# Side-chain chemistry of a minibinder against a fungal mitochondrial porin

A β-sheet offers a binder a broad surface with little in the way of deep pockets. At the site considered here, aliphatic and aromatic side chains lie among polar ones, so a helical binder must cover the greasy patches without depriving nearby polar groups of hydrogen bonds. The target is the mitochondrial porin, or voltage-dependent anion channel, of Blumeria graminis f. sp. tritici, and its partner is a 73-residue minibinder. All structures and binding outcomes described here are computed rather than measured.

Target sequence: MSVPAFSDIAKSSNDLLNKDFYHLSAAALEVKSNTPNDVVFKVNGKSTHEGATSGLLEARYSDKPTGVTLTQSWNTINALDTKIEITDSIAKGLKAEILGSFLPATQAKGAKLNLHFKQPGFHGRAFFDLLKGPTALVDAVIGQDGFLAGASAGYNVQKAAITNYSAAIGYAAPQYTASVTATNNLRVFSAAYYHKVNSQVEAGSKATWDSESGSQVGLEVAAKYRLDPVSFAKARLSPLTWLC

Starting binder sequence: SLYMDIVEYSLREMYEYLMKQDLDPELKERLRRLFEEIERLAGIDEEEALRLSEEFAKVAMRMMMEMARKRRQ

Co-folded model of the target and the binder:
Amino acid sequence: MSVPAFSDIAKSSNDLLNKDFYHLSAAALEVKSNTPNDVVFKVNGKSTHEGATSGLLEARYSDKPTGVTLTQSWNTINALDTKIEITDSIAKGLKAEILGSFLPATQAKGAKLNLHFKQPGFHGRAFFDLLKGPTALVDAVIGQDGFLAGASAGYNVQKAAITNYSAAIGYAAPQYTASVTATNNLRVFSAAYYHKVNSQVEAGSKATWDSESGSQVGLEVAAKYRLDPVSFAKARLSPLTWLC
Amino acid sequence: SLYMDIVEYSLREMYEYLMKQDLDPELKERLRRLFEEIERLAGIDEEEALRLSEEFAKVAMRMMMEMARKRRQ
Repeated sequence: MSVPAFSDIAKSSNDLLNKDFYHLSAAALEVKSNTPNDVVFKVNGKSTHEGATSGLLEARYSDKPTGVTLTQSWNTINALDTKIEITDSIAKGLKAEILGSFLPATQAKGAKLNLHFKQPGFHGRAFFDLLKGPTALVDAVIGQDGFLAGASAGYNVQKAAITNYSAAIGYAAPQYTASVTATNNLRVFSAAYYHKVNSQVEAGSKATWDSESGSQVGLEVAAKYRLDPVSFAKARLSPLTWLC
Repeated sequence: SLYMDIVEYSLREMYEYLMKQDLDPELKERLRRLFEEIERLAGIDEEEALRLSEEFAKVAMRMMMEMARKRRQ
């Protein structure tokens, strides 16, 4: 049985509530080229309505036998980013990411290490910022027979302090998902429900309560109706903060 | 260093690919000069080589965009 990452426990409900309602457009262009040596180049360019432009050049190489992928990127703010991904070669179900960054103008440096470990009934992640702080963020989810339980915690080494912690429980079935999440040091509680009622209808809701700011509950509901195989109609209601 | 080796590998692949394309000769000359200087500095002054790699990337972005415009025809 595959369990979701901690951040994805309420994914079905969050996607229904948030996706396809917002469209922010700016001029954007993507160009891809492959070299004979299997290096993929990609250029992205964006222009805003205020006339600002940005660009990103990326080179990526994947060595399939070793599971290693190298990604080097440059952007128009003169930042260089390097990513090394190692998938399944160290251990089955383990993905390691090593991220380096360099800002030549200031000579600022960044280094991060991310670990993703997935096994039947378990999904763990660790995110380390090796230079700033240093800091660590770790989460894990366990699951059995549709039941899910997970926790997340952050730590700052220089401050010798836990910075943030969260917990969640839930149940996932083929037709529905229900969860309760406590985030922001167990201060903000969310209950989420998603139901695929039939092949045409999906419905979901989320109630959010900030235990320190008062007694008000933010309630959101959404439904999606499939009109044909390639189209749908979708509605969202948010009684405390009405958006159409 | 390993970091510089990764950057140089990426730049070399990009350089060899773009120089074979039917593109603006002025951009090709700028790319060639930048690549040669980056390779020279890689063993001498890595920080300056990395700074020049950003200028290389800007030229490469223009060349890739020119390729995209020709491909639309």

In the starting model, helices 1 and 3 of the binder lie against the target's strands and adjoining loops. Each step mutates the current lead, meaning the best design so far, and is judged against it.

## Step 1: Y17W

Y17W is evaluated for its effect on binding, and the predicted call is neutral. On helix 1, the binder's tyrosine rests against target S33, T35 and F41. Tryptophan keeps S33 and F41 and exchanges T35 for V31, while binder E54 loses its contacts with target A79 and L80. The larger ring seems to rearrange the packing without improving it, and the starting design remains the current lead.

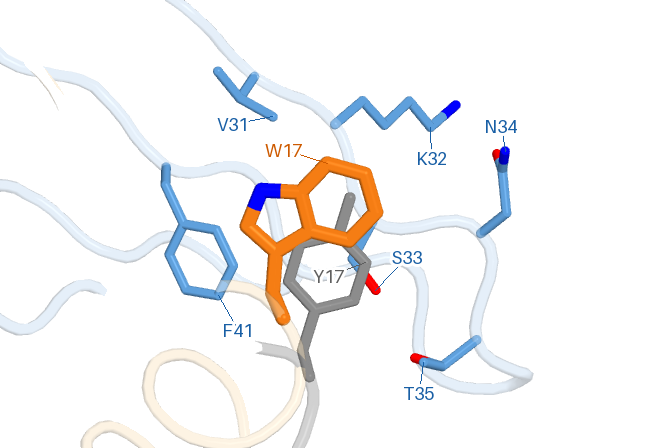
Y17W near target V31, S33, T35 and F41, with the old side chain in gray, the new one in orange and target residues in blue. Each close-up shows one of several predicted models, with close polar atoms joined by dashes; only those that persist from model to model count as bonds in the text.

## Step 2: Y9F and M64F

The computed reading of Y9F with M64F is a probable gain in affinity. On helix 1, F9 keeps the tyrosine's contact with target V39 and adds N37 and Y61. On helix 3, F64 retains the methionine's contacts with target V31, F41 and V43, gives up polar S33, and reaches L29 and L57. Better coverage of nonpolar surface is a plausible cause, although this step cannot divide the credit. Both mutations are carried forward.

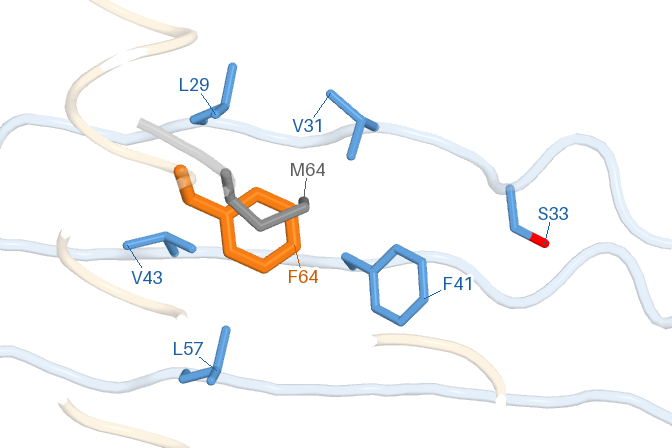
M64F among target L29, V31, S33, F41, V43 and L57.

## Step 3: E16M

The expectation is that E16M leaves binding unchanged. Glutamate and methionine alike only graze target T35 from this helix 1 position, so a more hydrophobic side chain probably finds little to bury. The current lead keeps E16.

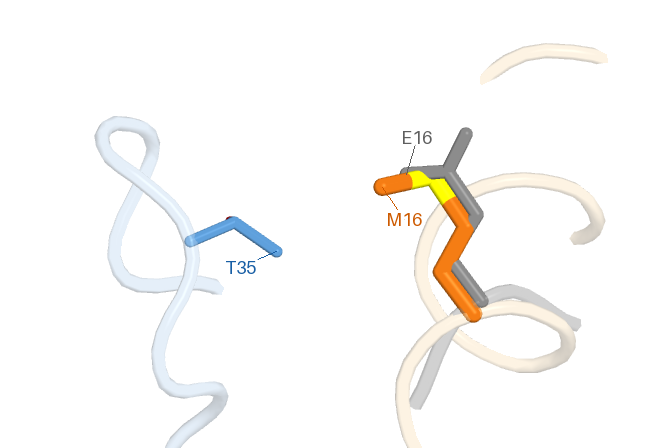
E16M beside target T35.

## Step 4: E47R

The predictions call E47R neutral for binding the target. On helix 3, the glutamate forms a hydrogen bond with target Q107, and arginine does likewise while also lying against that residue. A glutamine amide can both donate and accept hydrogen bonds, which may explain why either charge is tolerated. The mutation is not retained.

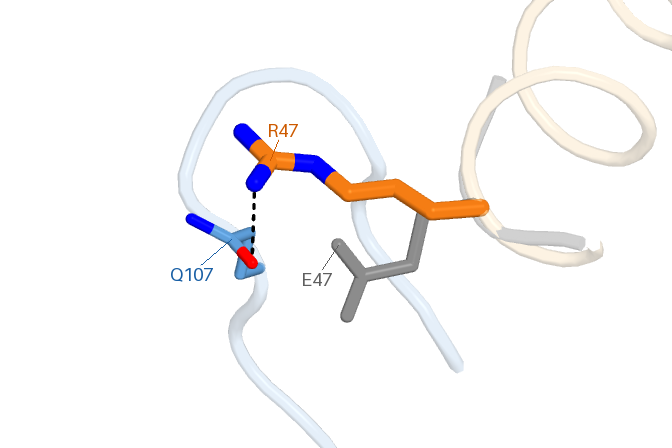
E47R beside target Q107.

## Step 5: A57K and F64M

With A57K and F64M, the binder is predicted to grip the target far worse. In the current lead, binder A57 sits against target W74, and binder F64 covers the hydrophobic patch around target F41 and V43. The variant cannot be placed reliably, so its contacts are unknown. A long, charged lysine may not fit where a methyl group meets the indole, but either mutation could contribute. Neither is kept.

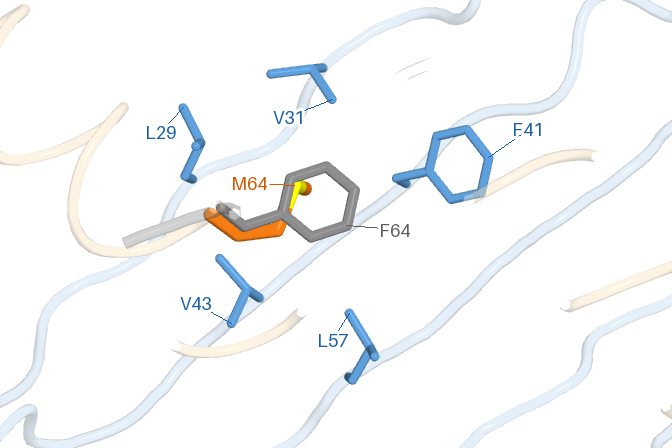
F64M, one mutation of the pair, with target L29, V31, F41, V43 and L57.

## Step 6: F64M

F64M is evaluated alone, and the predicted effect on binding is unfavorable. Methionine still touches target V31, F41 and V43 but loses L29 and L57, and binder F9 shifts from target V39 to L70. The flexible, unbranched chain may be a poorer fit to this patch or costlier to immobilize, and F64 stays. Because the loss is smaller than in step 5, A57K probably added damage of its own there.

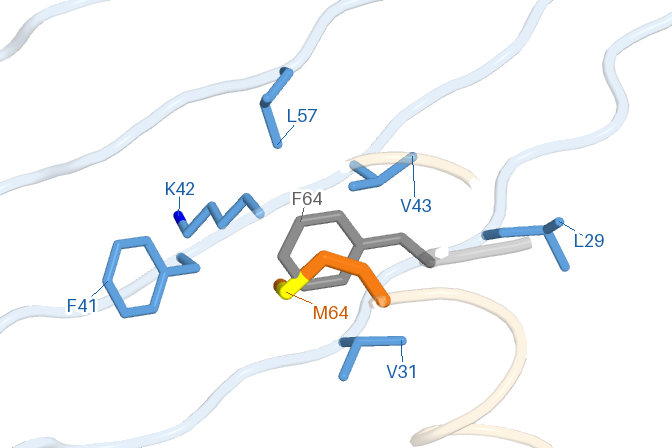
F64M against target L29, V31, F41, V43 and L57.

## Step 7: E54M

For E54M, the modelled result is probably a gain in affinity. The glutamate on helix 3 touches target N78 and P104 and forms a hydrogen bond with the backbone of A79. Methionine gives up that bond and settles against target W74, A79 and L80, while binder F64 slips away from target L29. Burying a nonpolar chain beside tryptophan and leucine appears to be worth more than a hydrogen bond from a carboxylate that must shed water to make it. M54 joins the current lead.

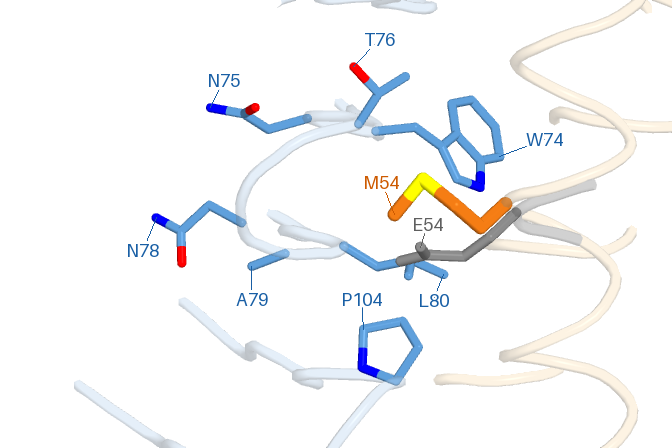
E54M with target W74, N78, A79, L80 and P104.

## Step 8: F64Y

F64Y is expected to weaken binding. Tyrosine keeps the ring's contacts with target F41, V43 and L57 and forms a hydrogen bond with S33, but loses V31. The new bond may not repay the cost of bringing a hydroxyl into largely nonpolar surroundings. The current lead keeps phenylalanine.

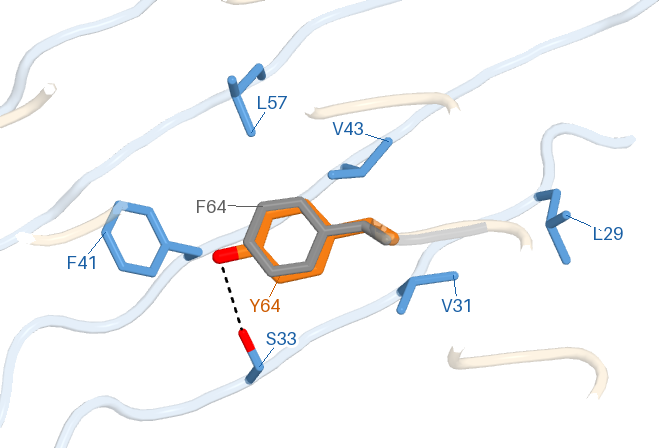
F64Y with target V31, S33, F41, V43 and L57.

## Step 9: E47K

E47K can be called neutral for predicted binding. In the current lead, binder E47 now lies against target F102 and forms a salt bridge with K109. Lysine loses both interactions and touches target Q107 instead. Together with step 4, this suggests that the negative charge is dispensable in these designs, perhaps because an exposed ion pair competes with water. E47 remains.

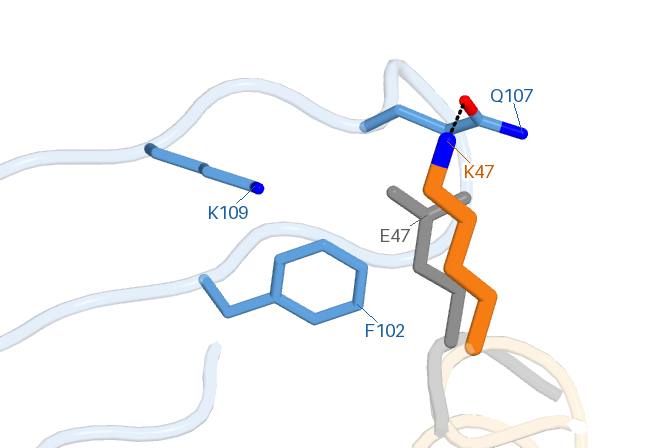
E47K near target F102, Q107 and K109.

## Step 10: F64L

With F64L, the modelled grip on the target is about the same. Phenylalanine contacts target V31, F41, V43 and L57, whereas leucine retains only V43, which binder M61 now also touches. That adjustment may compensate, but the contacts do not fully explain why leucine is tolerated when methionine is not. An aromatic ring is apparently not essential, although the current lead keeps it.

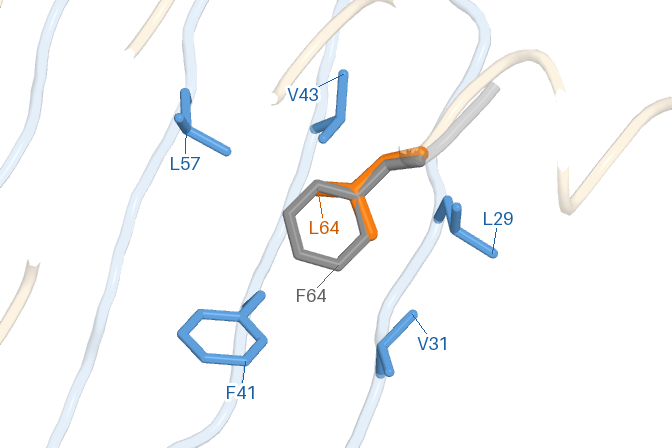
F64L among target L29, V31, F41, V43 and L57.

## Step 11: E13A and F64Q

E13A and F64Q are evaluated together, and the computed verdict on binding is strongly unfavorable. On helix 1, E13 forms hydrogen bonds with target loop residues T35 and N37 and lies against V39; alanine keeps only the V39 contact. Binder Q64 bonds to target S33 and still touches V43, but loses V31, F41 and L57. The pair strips polar interactions from the loop and hydrophobic cover from the strands, and the two costs cannot be separated. Both mutations are discarded.

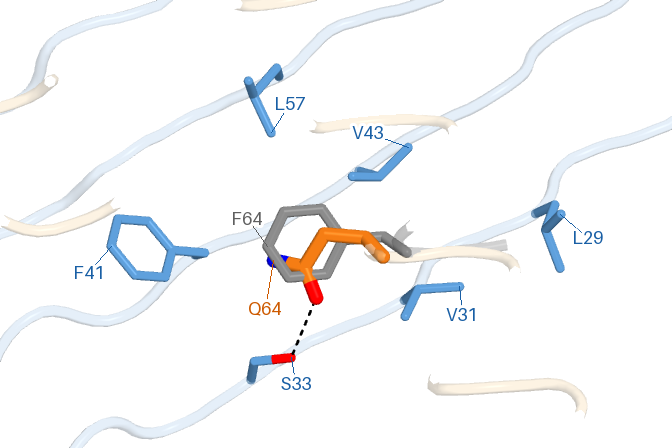
F64Q with target V31, S33, F41, V43 and L57.

## Step 12: R51Y

The computed reading of R51Y is probably no real difference in affinity. Arginine and tyrosine both lean on target P104 from helix 3, and in the variant binder F64 regains target L29. The proline seems equally well served by an arginine's aliphatic stem or an aromatic ring. R51 stays in the current lead.

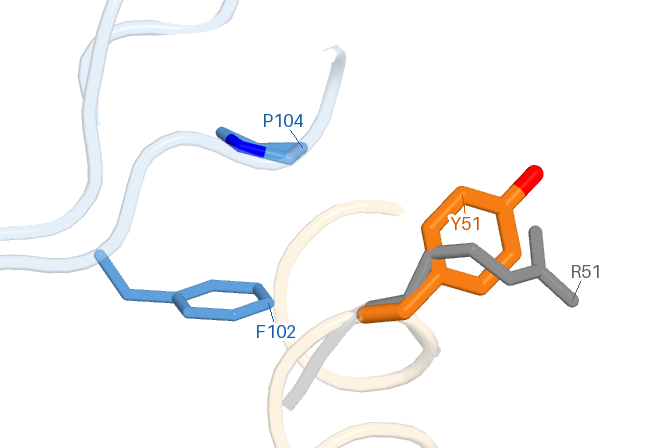
R51Y near target F102 and P104.

## Step 13: S53K

The prediction is that S53K greatly weakens binding. The small serine on helix 3 forms a hydrogen bond with target W74, whereas lysine finds no lasting partner. The binder shifts on the target, E13 loses its bond to target T35, and binder E47 parts from target F102 and K109. Changes so far apart suggest that the close fit at W74 helps to position the whole binder. S53 is retained.

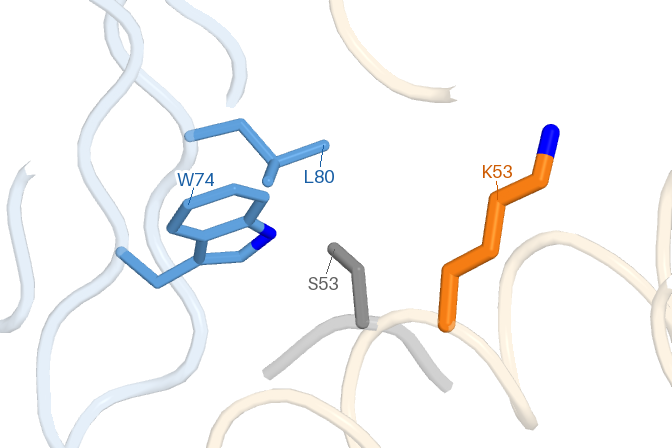
S53K beside target W74 and L80.

## Step 14: E13I and Y17L

E13I with Y17L counts as a heavy loss for predicted binding. Isoleucine touches target V39 and F41 but cannot replace the glutamate's hydrogen bonds to T35 and N37. Leucine keeps target F41 while losing the tyrosine's contacts with V31 and S33. Further along helix 1, binder I6 exchanges target T82 and I84 for L70, and binder F9 loses target V39. Neither mutation is kept. Both this pair and that of step 11 remove E13, which hints that its hydrogen bonds matter, although neither isolates it.

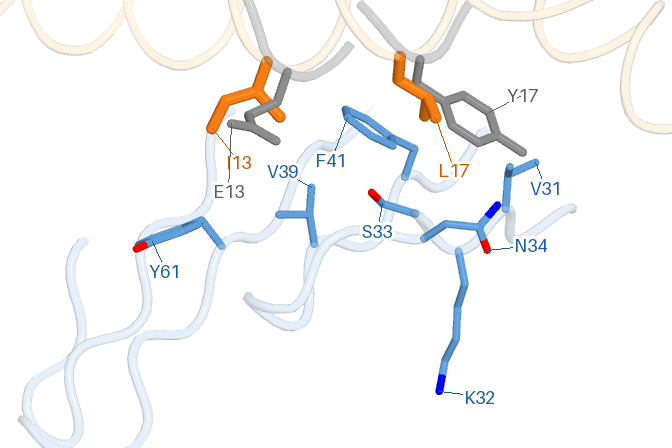
E13I and Y17L with target V31, S33, V39, F41 and Y61.

## Step 15: Y3R

With Y3R, the binder is predicted to grip the target better. Near the start of helix 1, the tyrosine bonds to the backbone of target L80 and lies against T82, G100 and F102. Arginine replaces these interactions with a hydrogen bond to the backbone of target S101. Meanwhile, binder L2, I6 and V7 gain contacts with target I84, L70 and Q72, respectively. The benefit may therefore come from closer seating of the helix as much as from arginine's own bond. R3 enters the current lead.

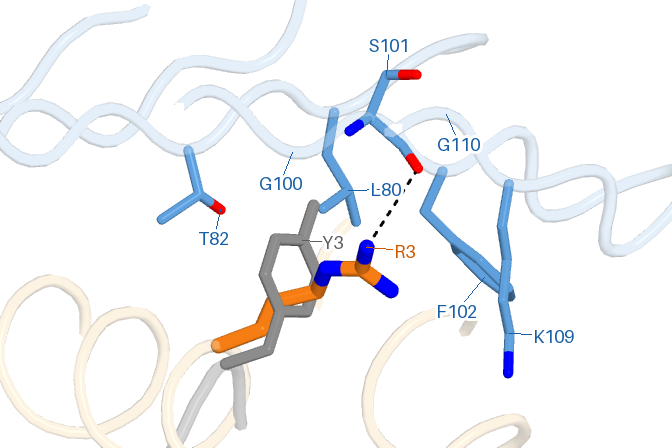
Y3R with target L80, T82, G100, S101 and F102.

## Step 16: E47M

When E47M is evaluated, the predicted effect on binding is strongly unfavorable. Binder E47 here touches target F102, forms a hydrogen bond with Q107 and pairs with K109, while the methionine variant has no dependable binding geometry. Since arginine and lysine are tolerated in earlier steps, the position may need a polar end group more than a particular charge. Those steps precede Y3R, however, so the current lead might also rely more heavily on the glutamate. E47 is kept.

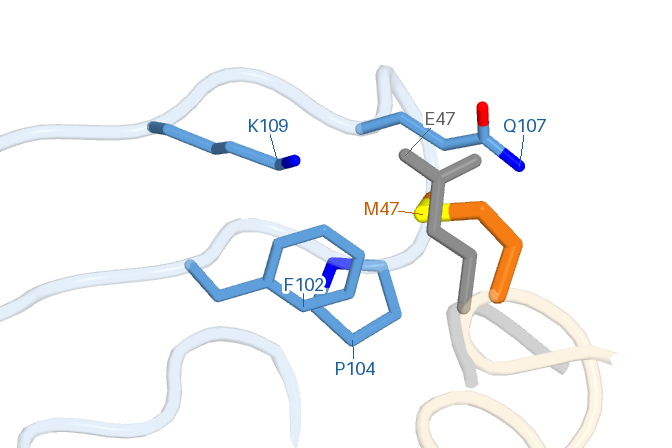
E47M, with the variant laid onto the earlier design's pose, near target F102, P104, Q107 and K109.

## Step 17: R71M

The modelled result for R71M is probably no real change in affinity. Near the end of helix 3, the arginine only brushes target L29 and V31, and methionine makes no persistent contact. The position appears peripheral in the current lead, and the mutation is not adopted.

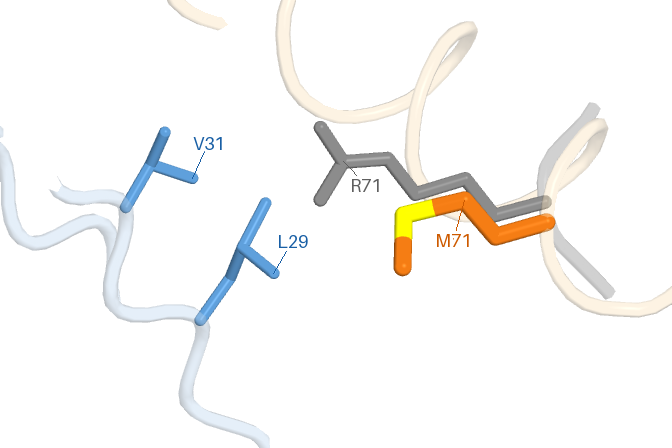
R71M near target L29 and V31.

## Step 18: M14A and M54E

M14A with M54E is expected to weaken binding severely. Binder M14 rests on target F41 and L57, and binder M54 on target W74, N78, A79 and L80. With both replaced, no reliable complex emerges. Reversing the gain of step 7 probably contributes, but earlier designs dock with E54, so a cavity left by alanine may add to the loss. M14A is not tested alone, and both methionines stay.

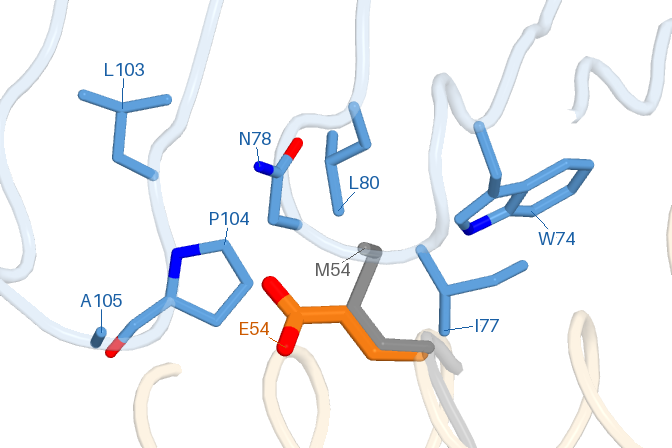
M54E, with the variant laid onto the earlier design's pose, near target W74, N78, L80 and P104.

## The final design: Y3R, Y9F, E54M and M64F

The best design overall is the one reached in step 15. It is predicted to bind far better than the starting design, and its interface is modelled with confidence.

Final binder sequence: SLRMDIVEFSLREMYEYLMKQDLDPELKERLRRLFEEIERLAGIDEEEALRLSMEFAKVAMRMFMEMARKRRQ

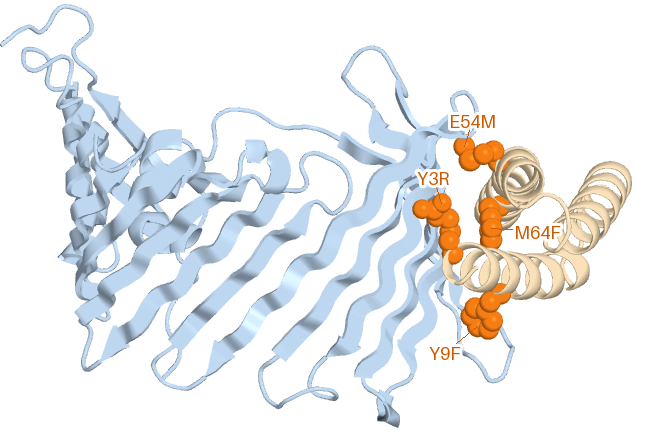
The whole final complex, with the target in pale blue, the binder in pale orange and the side chains that differ from the start as orange spheres.

## What this target wants from a binder

The predictions favor nonpolar side chains over the target's hydrophobic strands. The patch formed by target V31, F41, V43 and L57 is covered by binder M14, Y17, M61 and F64. Position 64 does best with phenylalanine or leucine and worse with methionine or tyrosine, while position 17 accepts either tyrosine or tryptophan. Beside target W74 and L80, methionine is preferred to glutamate at binder position 54. Binder F9 extends the packing to target Y61, although its separate contribution is untested.

Around this core, the predictions favor polar partners: arginine at binder position 3 for the backbone of target S101, a charged side chain at position 47 near target Q107, and probably glutamate at position 13 for target T35 and N37. Binder positions 16, 51 and 71 are indifferent to the mutations tried.

The changes to avoid are those associated with the largest predicted losses. Against target W74, binder position 53 favors serine over lysine, and position 57 probably needs to stay small as well. Position 47 is best kept from becoming nonpolar. On the weaker evidence of paired mutations, the predictions also discourage removing the hydrogen bonds of binder E13, shrinking M14 or Y17, and placing a polar amide at position 64.